Minibinder design against a Burkholderiales phage-related integrase

The target was a phage-related integrase from Burkholderiales, possibly one domain of it. The site was a mostly helical surface where arginines surround a hydrophobic patch.

Target sequence: MALMSTMCNYWIRWGLIKANPFVGMMQNKAEKDVRAIERHQVLRFYVWSLRQDQAYRTMGVAAMFCYLTGFRAAEVRPYHMGGLTDEGVKVIAAKRKKGEAQTVKLRHWSPRLRAVVERAKRDRQTESLFLFPNRKGQMYSKSGWASVWQDAMYAFIGARDPEIAKEQEVKKMREAAQRIANRINRPVKGGMETMLTKHPDYFSLQDIRPAAITTKLTNRDADAYDFAAHSNPSATHRHYDRRKVKTASATE

Starting 68-residue minibinder: RRRRDDDDDDDDASWERRDRRFFRAEDALDDGDYARAARLVRRLRGRGDDDDFRDLYDLWLLPELLAA

Predicted complex (target, then binder):
């Protein structure tokens, strides 16, 4: 902790750390290990999802879309079909300063990005405004999306780890018992501690964007910083912020 | 290997063989063995109806194999 703080202070004085992709991730993971995941882990989950029914398949396709675009997890769940353009995929960046114009993020098509988007389109069972709709064609709620992600991860990991498969069965039984308890007005007692989120193969959708940024930095892509989308308020970044559209290629 | 007669997706044995092949492909990807994963998925790619497995092989696995 002290060493990390010293390094951050040093780099901030030289302006280097402001573009560092680690800034937001390290704080959120202070009590839990930061998941440094790689492309092959996202790809493995995607390949697994190709054999799944729509809900779990949607999670794998959304994960690969998140990797290829580098969009934030919060931008993937509600992704609107109107963001698909001839030039690529667009999203309006979340969270703007008061009074400033919204930033649009554009990712140029690649063969991989196009294939994933076309799969997401084909997987939709009904017409929808959203690229990743639920079975009714509506946007997933945050809790519904999180629940389906957790269930997909249980299935993905449980196929090879019997203790995770057992935990999923116990969790389902506790949830069923909780529904009965709620119906007869009895308080639910005790929580269930889970192994799922601690499993080495587990990752969340939020872990994917840092992996995508890392890949672009490792490949020395010239657009890596635009891909990451600036959040720094320095005078240099005000100069960049006059650009209303942030453009980058998809990751490989 | 032997010529397969598993053109019919409704055949239970065909579905089981496809599932086992995918399970092994996932293991190959976990090991970072794109060549083994490519060989396993290639036969699924040949089933005429599923562009997703064609795309997986053509866009993800084959380029990694050729780059090695």
């Amino acid at each position: 902790m002290a060493l990390m703080s010293t390094m951050c202070n040093y780099w901030i004085r030289w302006g280097l750390i402001k573009a560092n992709p680690f800034v937001g991730m390290m704080q959120n993971k202070a009590e839990k290990d930061v998941r440094a995941i790689e492309r092959h882990q996202v790809l493995r989950f995607y390949v697994w999802s190709l054999r799944q029914d729509q809900a779990y398949r949607t999670m794998g396709v959304a994960a690969m879309f998140c990797y290829l675009t580098g969009f934030r997890a919060a931008e993937v769940r509600p992704y609107h079909m109107g963001g698909l353009t001839d030039e690529g995929v667009k999203v309006i960046a979340a969270k703007r300063k008061k009074g400033e114009a919204q930033t649009v993020k554009l990712r140029h098509w690649s063969p991989r990005l196009r294939a994933v988007v076309e799969r997401a389109k084909r997987d939709r069972q009904t017409e929808s405004l959203f690229l990743f709709p639920n079975r009714k064609g509506q946007m997933y709620s945050k809790s519904g999306w999180a629940s389906v992600w957790q269930d997909a991860m249980y299935a993905f990991i449980g196929a090879r780890d019997p203790e995770i498969a057992k935990e999923q069965e116990v969790k389902k039984m506790r949830e069923a018992a909780q529904r009965i308890a709620n119906r007869i007005n009895r308080p639910v007692k005790g929580g269930m501690e889970t192994m799922l989120t601690k499993h080495p193969d587990y990752f969340s959708l939020q872990d994917i964007r840092p992996a995508a940024i890392t890949t672009k930095l490792t490949n020395r892509d010239a657009d890596a910083y635009d891909f990451a989308a600036h959040s720094n308020p320095s005078a240099t970044h005000r100069h960049y912020d006059r650009r209303k559209v942030k453009t980058a290629s998809a990751t490989e | 290997r032997r010529r397969r007669d598993d053109d019919d997706d409704d055949d239970d044995a065909s579905w089981e063989r496809r599932d086992r092949r995918f399970f092994r492909a996932e293991d190959a990807l976990d090991d970072g063995d794109y060549a083994r994963a490519a060989r396993l998925v290639r036969r699924l790619r040949g089933r005429g109806d599923d562009d997703d497995f064609r795309d997986l092989y053509d866009l993800w696995l084959l380029p990694e194999l050729l780059a090695a």

All structures and binding effects here were computed, and only experiments could confirm them. Each trial applied binder replacements to the best design so far and was compared with it.

Trial 1. D27W/Y34S/F53V lowered predicted affinity. The variant had no reliable pose and was dropped. Binder D27 had formed a salt bridge with target R160, which tryptophan cannot make, and F53 had rested on target L50. Either change could have mattered, while Y34 had only grazed the target.

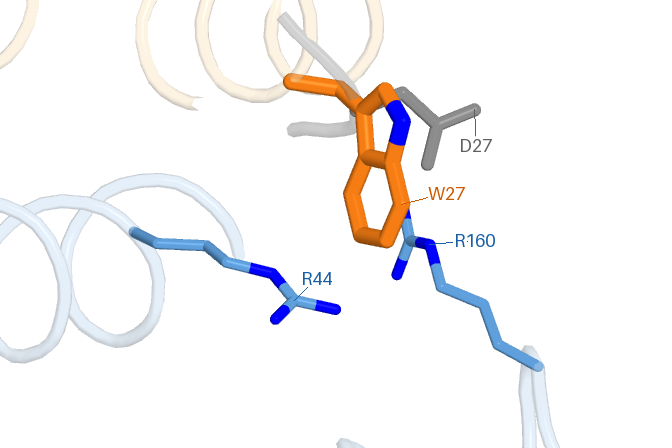
D27W overlaid on the earlier pose near target R44 and R160, with the old side chain gray, the new one orange and target residues blue. Throughout, dashed lines are the polar contacts of just the one model drawn; the discussion ignores those that don't recur across predictions.

Trial 2. With F23D/D30G/L59N, predicted affinity rose sharply, and all three were kept. Binder D23 traded phenylalanine's packing for salt bridges to target R51 and R160, plausibly a better match for this basic edge. G30 gave up a bridge to target R44 but removed a like charge near target D201. N59 retained a backbone hydrogen bond with target R112. No replacement could be credited alone.

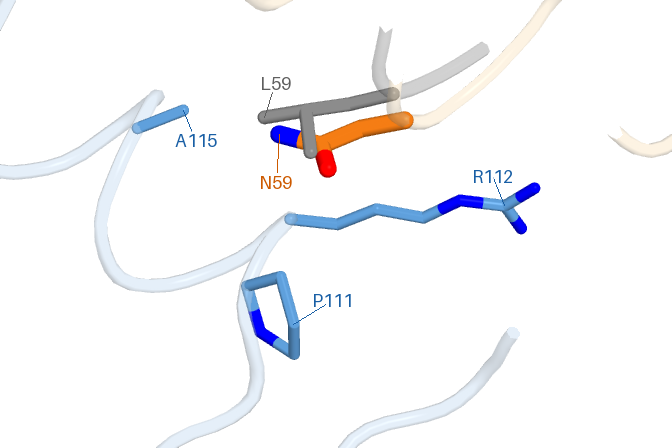
L59N beside target P111, R112 and A115.

Trial 3. Predicted affinity fell steeply with D27P/N59D/L61I, which was discarded. No dependable pose emerged. Proline removed the carboxylate that had paired with target R160 and may have distorted the binder's first helix. Binder N59 had lain against target P111, whereas L61 had made no lasting contact.

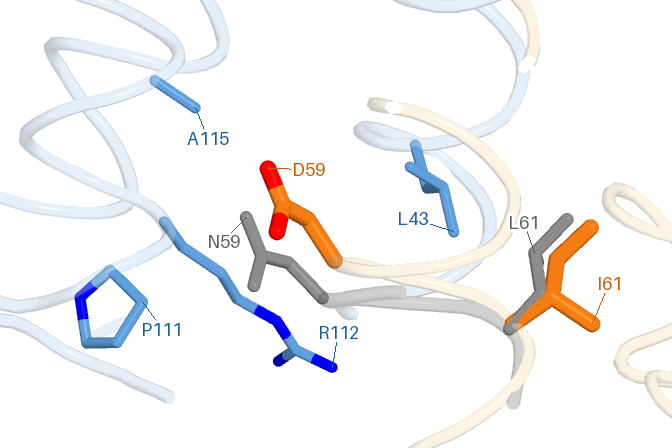
N59D and L61I with target L43, P111, R112 and A115.

Trial 4. D23L/D27P/G32A gave much lower predicted affinity and was rejected. The binder could not be placed with confidence. It had lost D23 and D27, two acids facing the target's R51/R160 pair, so poorer charge matching and a proline within the helix were both plausible causes.

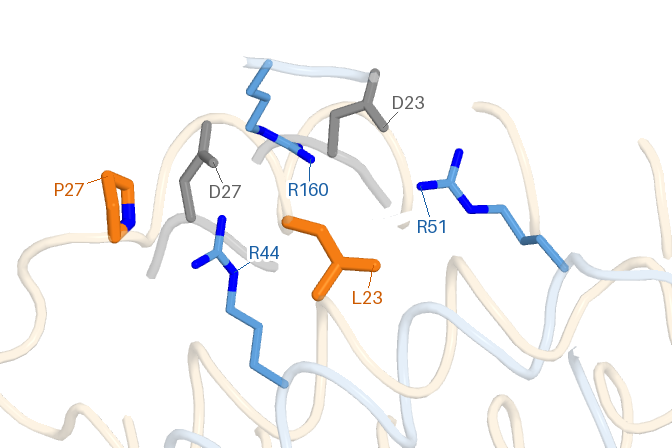
D23L and D27P overlaid on the earlier pose near target R44, R51 and R160.

Trial 5. Predicted affinity decreased with D19E/L29F/L56V, and the variant was set aside. The pose shifted: binder E19 packed against target W48 instead of bridging to R51, and F29 lost leucine's hold on target L43, R44 and V47. Binder V56 still reached target V47. The aromatic ring may have fitted poorly where leucine had sat.

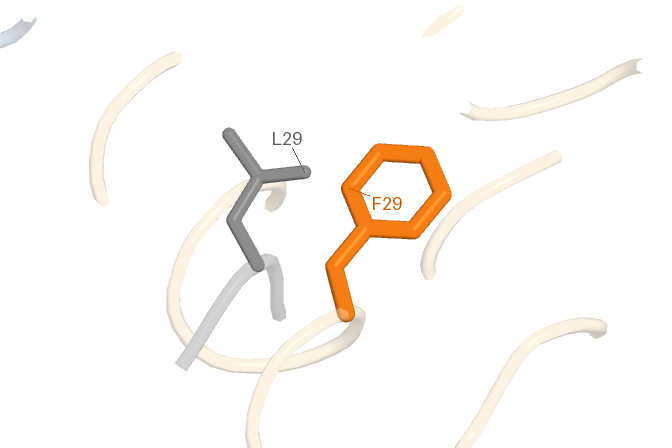
L29F, with the old binder overlaid on the new pose and no target residue near enough to draw.

Trial 6. D19P/N59G/E64H caused a large decrease in predicted affinity and was not kept. Its pose was uncertain. Binder D19 and E64 had paired with target R51 and R39, and N59 had packed on target P111, so the replacements may have loosened both contacting helices at once.

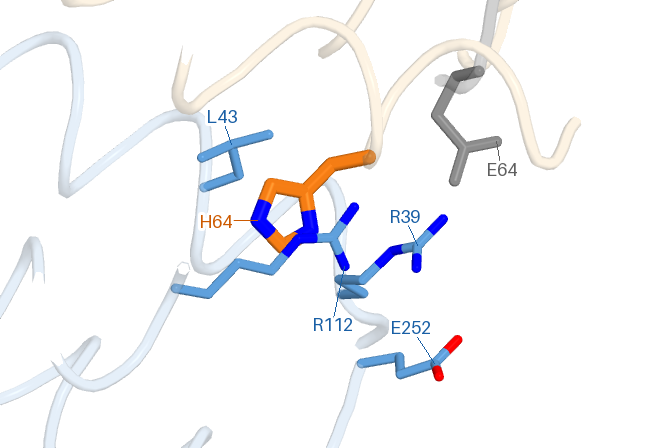
E64H overlaid on the earlier pose near target R39, L43 and R112.

Trial 7. F22R/G32K/F53M increased predicted affinity greatly and became the best design so far. Where glycine had only brushed target H40, binder K32 packed against it and formed a salt bridge with target E38, a plausible source of the gain. Binder R22 lay against target R51 despite their like charges, and M53 grazed target V47. Binder D27 also gained a bridge to target R44.

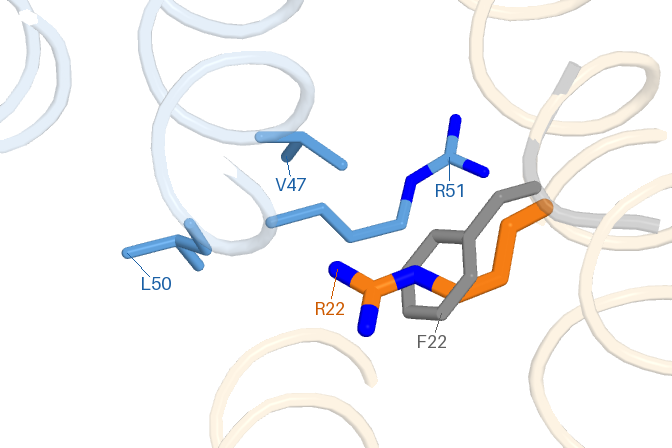
F22R beside target V47, L50 and R51.

Trial 8. Predicted affinity was far lower for K32M/G46A/E64A, which was discarded. No trustworthy pose was found. Neutral side chains replaced the binder's partners for neighboring target residues E38 and R39, suggesting that this pairing of charges mattered. Binder G46 had made no regular contact, though an effect on the fold remained possible.

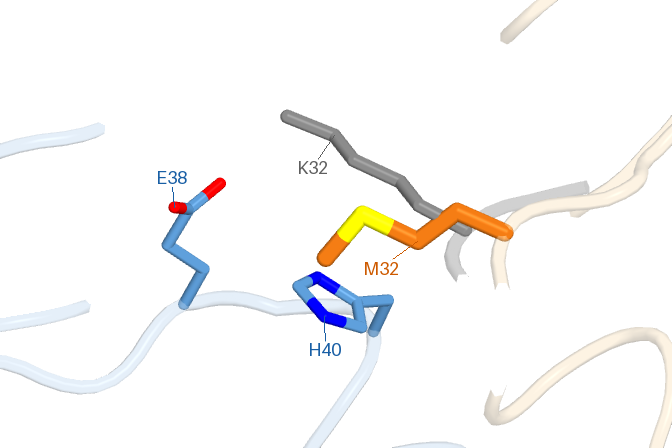
K32M overlaid on the earlier pose near target E38 and H40.

Trial 9. With D9P/R21L/A25I, predicted affinity rose, and the replacements were carried forward. None of these positions touched the target consistently, before or after. Binder R22 gained a hydrogen bond to the backbone of target V47, while D27 lost its bridge to target R44. The contacts did not clearly explain the gain; the first helix may have settled differently.

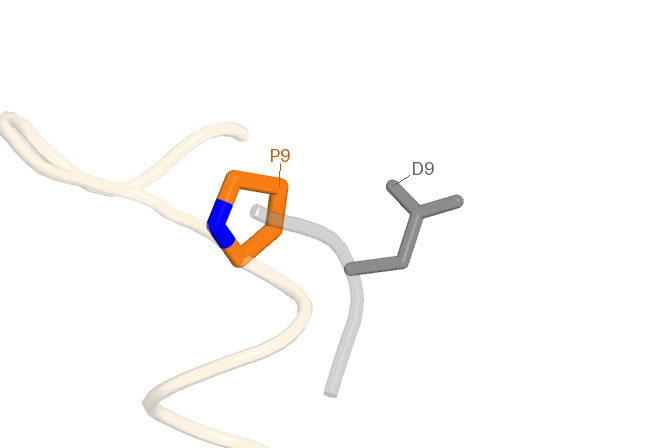
D9P, with the old binder overlaid on the new pose and no target residue near enough to draw.

Trial 10. D19R/D51E/D55N left predicted affinity about the same and was not adopted. Binder R19 lost the salt bridge with target R51 but kept the backbone hydrogen bond. Binder E51 and D52 gained bridges to target R122, and N55 packed on target A115. Gains and losses may have cancelled.

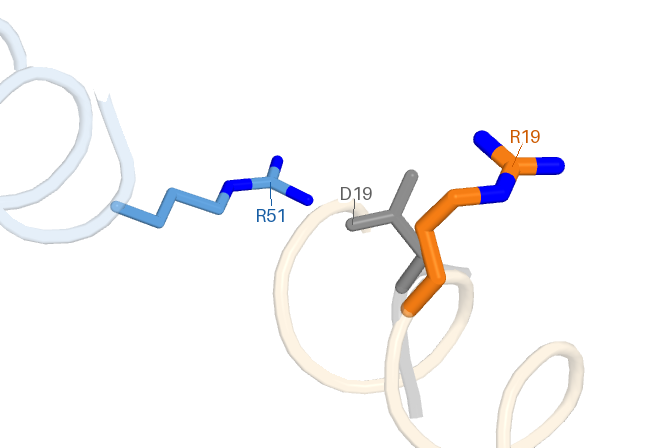
D19R beside target R51.

Trial 11. Predicted affinity was essentially unchanged by D12E/D49A/D55N, so the best design so far stood. Binder positions 12 and 49 stayed out of steady contact, and N55 skimmed target Y46 and A115 as aspartate had. A new bridge from binder D52 to target R122 brought no evident benefit.

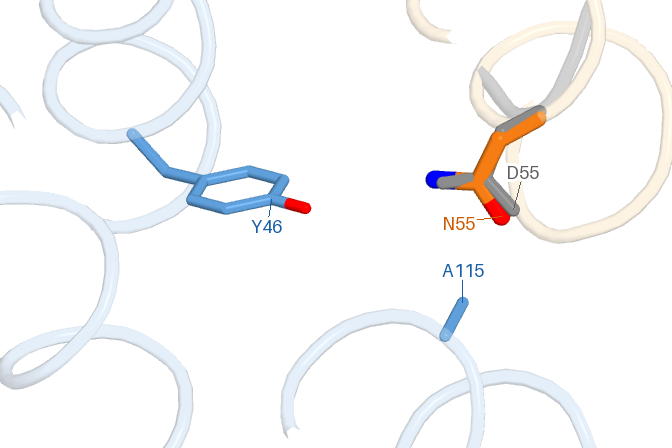
D55N beside target Y46 and A115.

Trial 12. For L29W/G30Y/W60R, predicted affinity fell heavily, and the variant was dropped. It lacked a credible pose. Binder W60 had packed against target R39, L43, M64, L68 and R112, a greasy, positively edged surface probably ill suited to arginine. Large rings at binder positions 29 and 30 may also have crowded the helix bearing target R44.

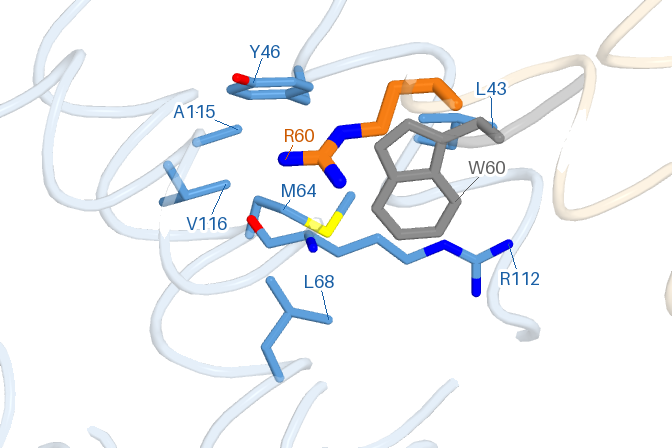
W60R overlaid on the earlier pose near target L43, M64, L68 and R112.

Trial 13. E26L/Y34D/N59D decreased predicted affinity substantially and was rejected. Binder L26 packed on target R44, V47 and W48 but lost glutamate's bridges to R51 and R160, and binder D27 also lost its bridge to R160. D59 lost the backbone hydrogen bond with target R112. New salt bridges elsewhere, including binder D34 with target R39, apparently did not compensate.

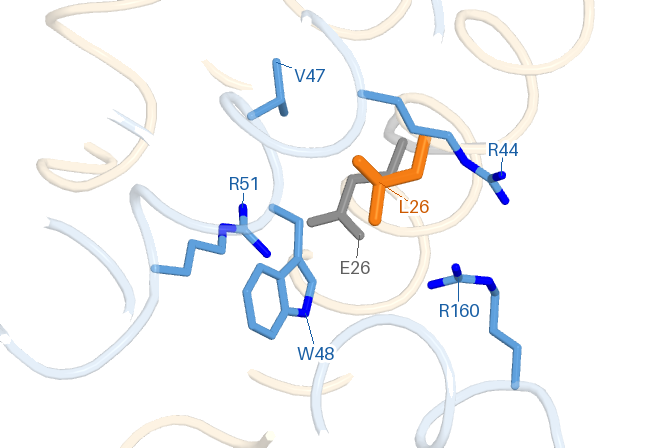
E26L among target R44, V47, W48, R51 and R160.

Trial 14. Predicted affinity was much lower with G30I/K32G/W60F, and none was kept. The pose was unreliable. Glycine removed binder K32's link to target E38, phenylalanine may have underfilled the tryptophan's place by target M64 and L68, and isoleucine added bulk near target H40 and R44.

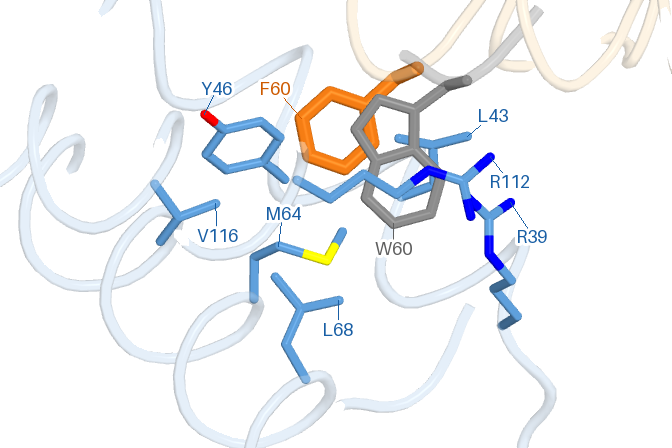
W60F beside target L43, M64, L68 and R112.

Trial 15. D23A/G30N/L56Y brought a steep fall in predicted affinity and was discarded. No convincing placement remained. Alanine could not reproduce binder D23's bridge to target R51, and tyrosine may have been too large for L56's seat on target L43 and V47. The share owed to G30N was unclear.

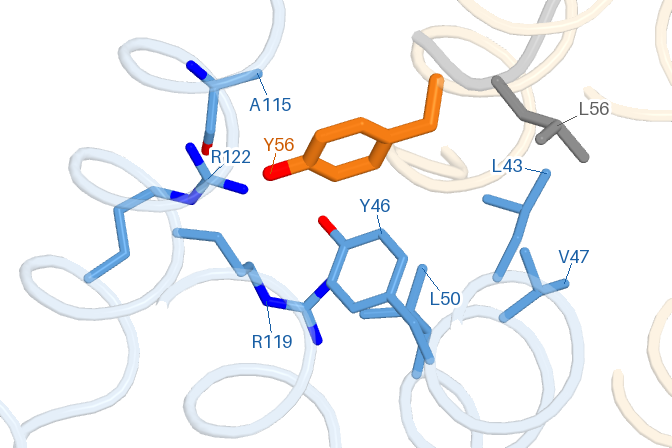
L56Y overlaid on the earlier pose near target L43, Y46, V47 and L50.

Trial 16. With D19F/E26R/L29I, predicted affinity decreased, and the variant was not retained. Binder F19 kept only a glancing contact with target R51, while I29 preserved leucine's packing. R26 replaced glutamate's salt bridges with a like charge beside target R160, and binder D27 lost its bridge there too. As with E26L, losing this acid probably contributed.

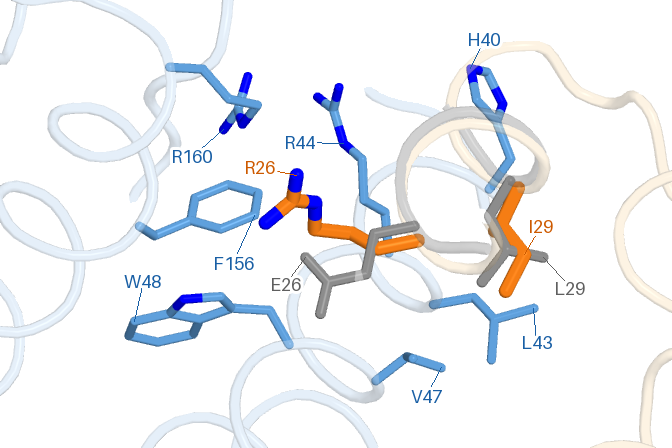
E26R and L29I near target L43, R44, V47, W48 and R160.

The best design overall came from trial 9 and combined the replacements of trials 2, 7 and 9. Its modelled interface was confident, and its predicted affinity was far higher than that of the starting design.

Final sequence: RRRRDDDDPDDDASWERRDRLRDRIEDALGDKDYARAARLVRRLRGRGDDDDMRDLYDNWLLPELLAA

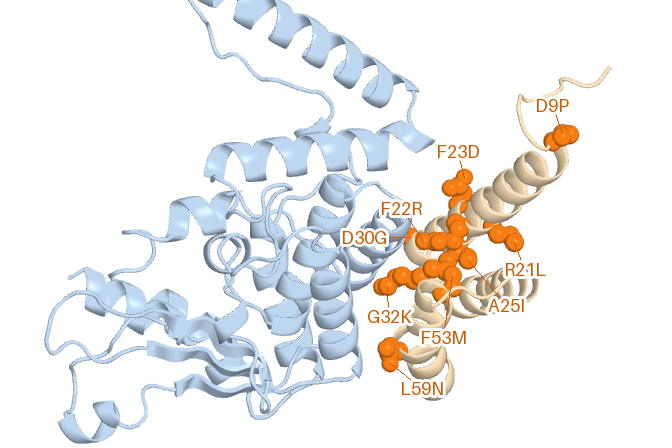
The final complex, with the target pale blue, the binder pale orange and side chains that differ from the start as orange spheres.

The predictions favored a hydrophobic center bordered by matched charges, although every trial combined replacements, so single-position preferences remained inferences. At the center, binder W60 covered target L43, M64 and L68, while the medium aliphatic side chains L29 and L56 met target L43 and V47. Around them, binder acids D23, E26 and D27 faced target R51 and R160, D52 paired with target R119, and E64 with target R39. Binder K32 supplied a positive charge for target E38, R22 bonded to the backbone of target V47, and the neutral, polar N59 sat by target P111 and R112. Charge mattered less clearly at binder positions 19 and 55.

The predictions disfavored variants that removed the acids at binder positions 23, 26, 27 or 64, replaced K32 or W60, put aromatic rings at 29 or 56, or enlarged G30. Extra salt bridges to target R122 gave no evident advantage.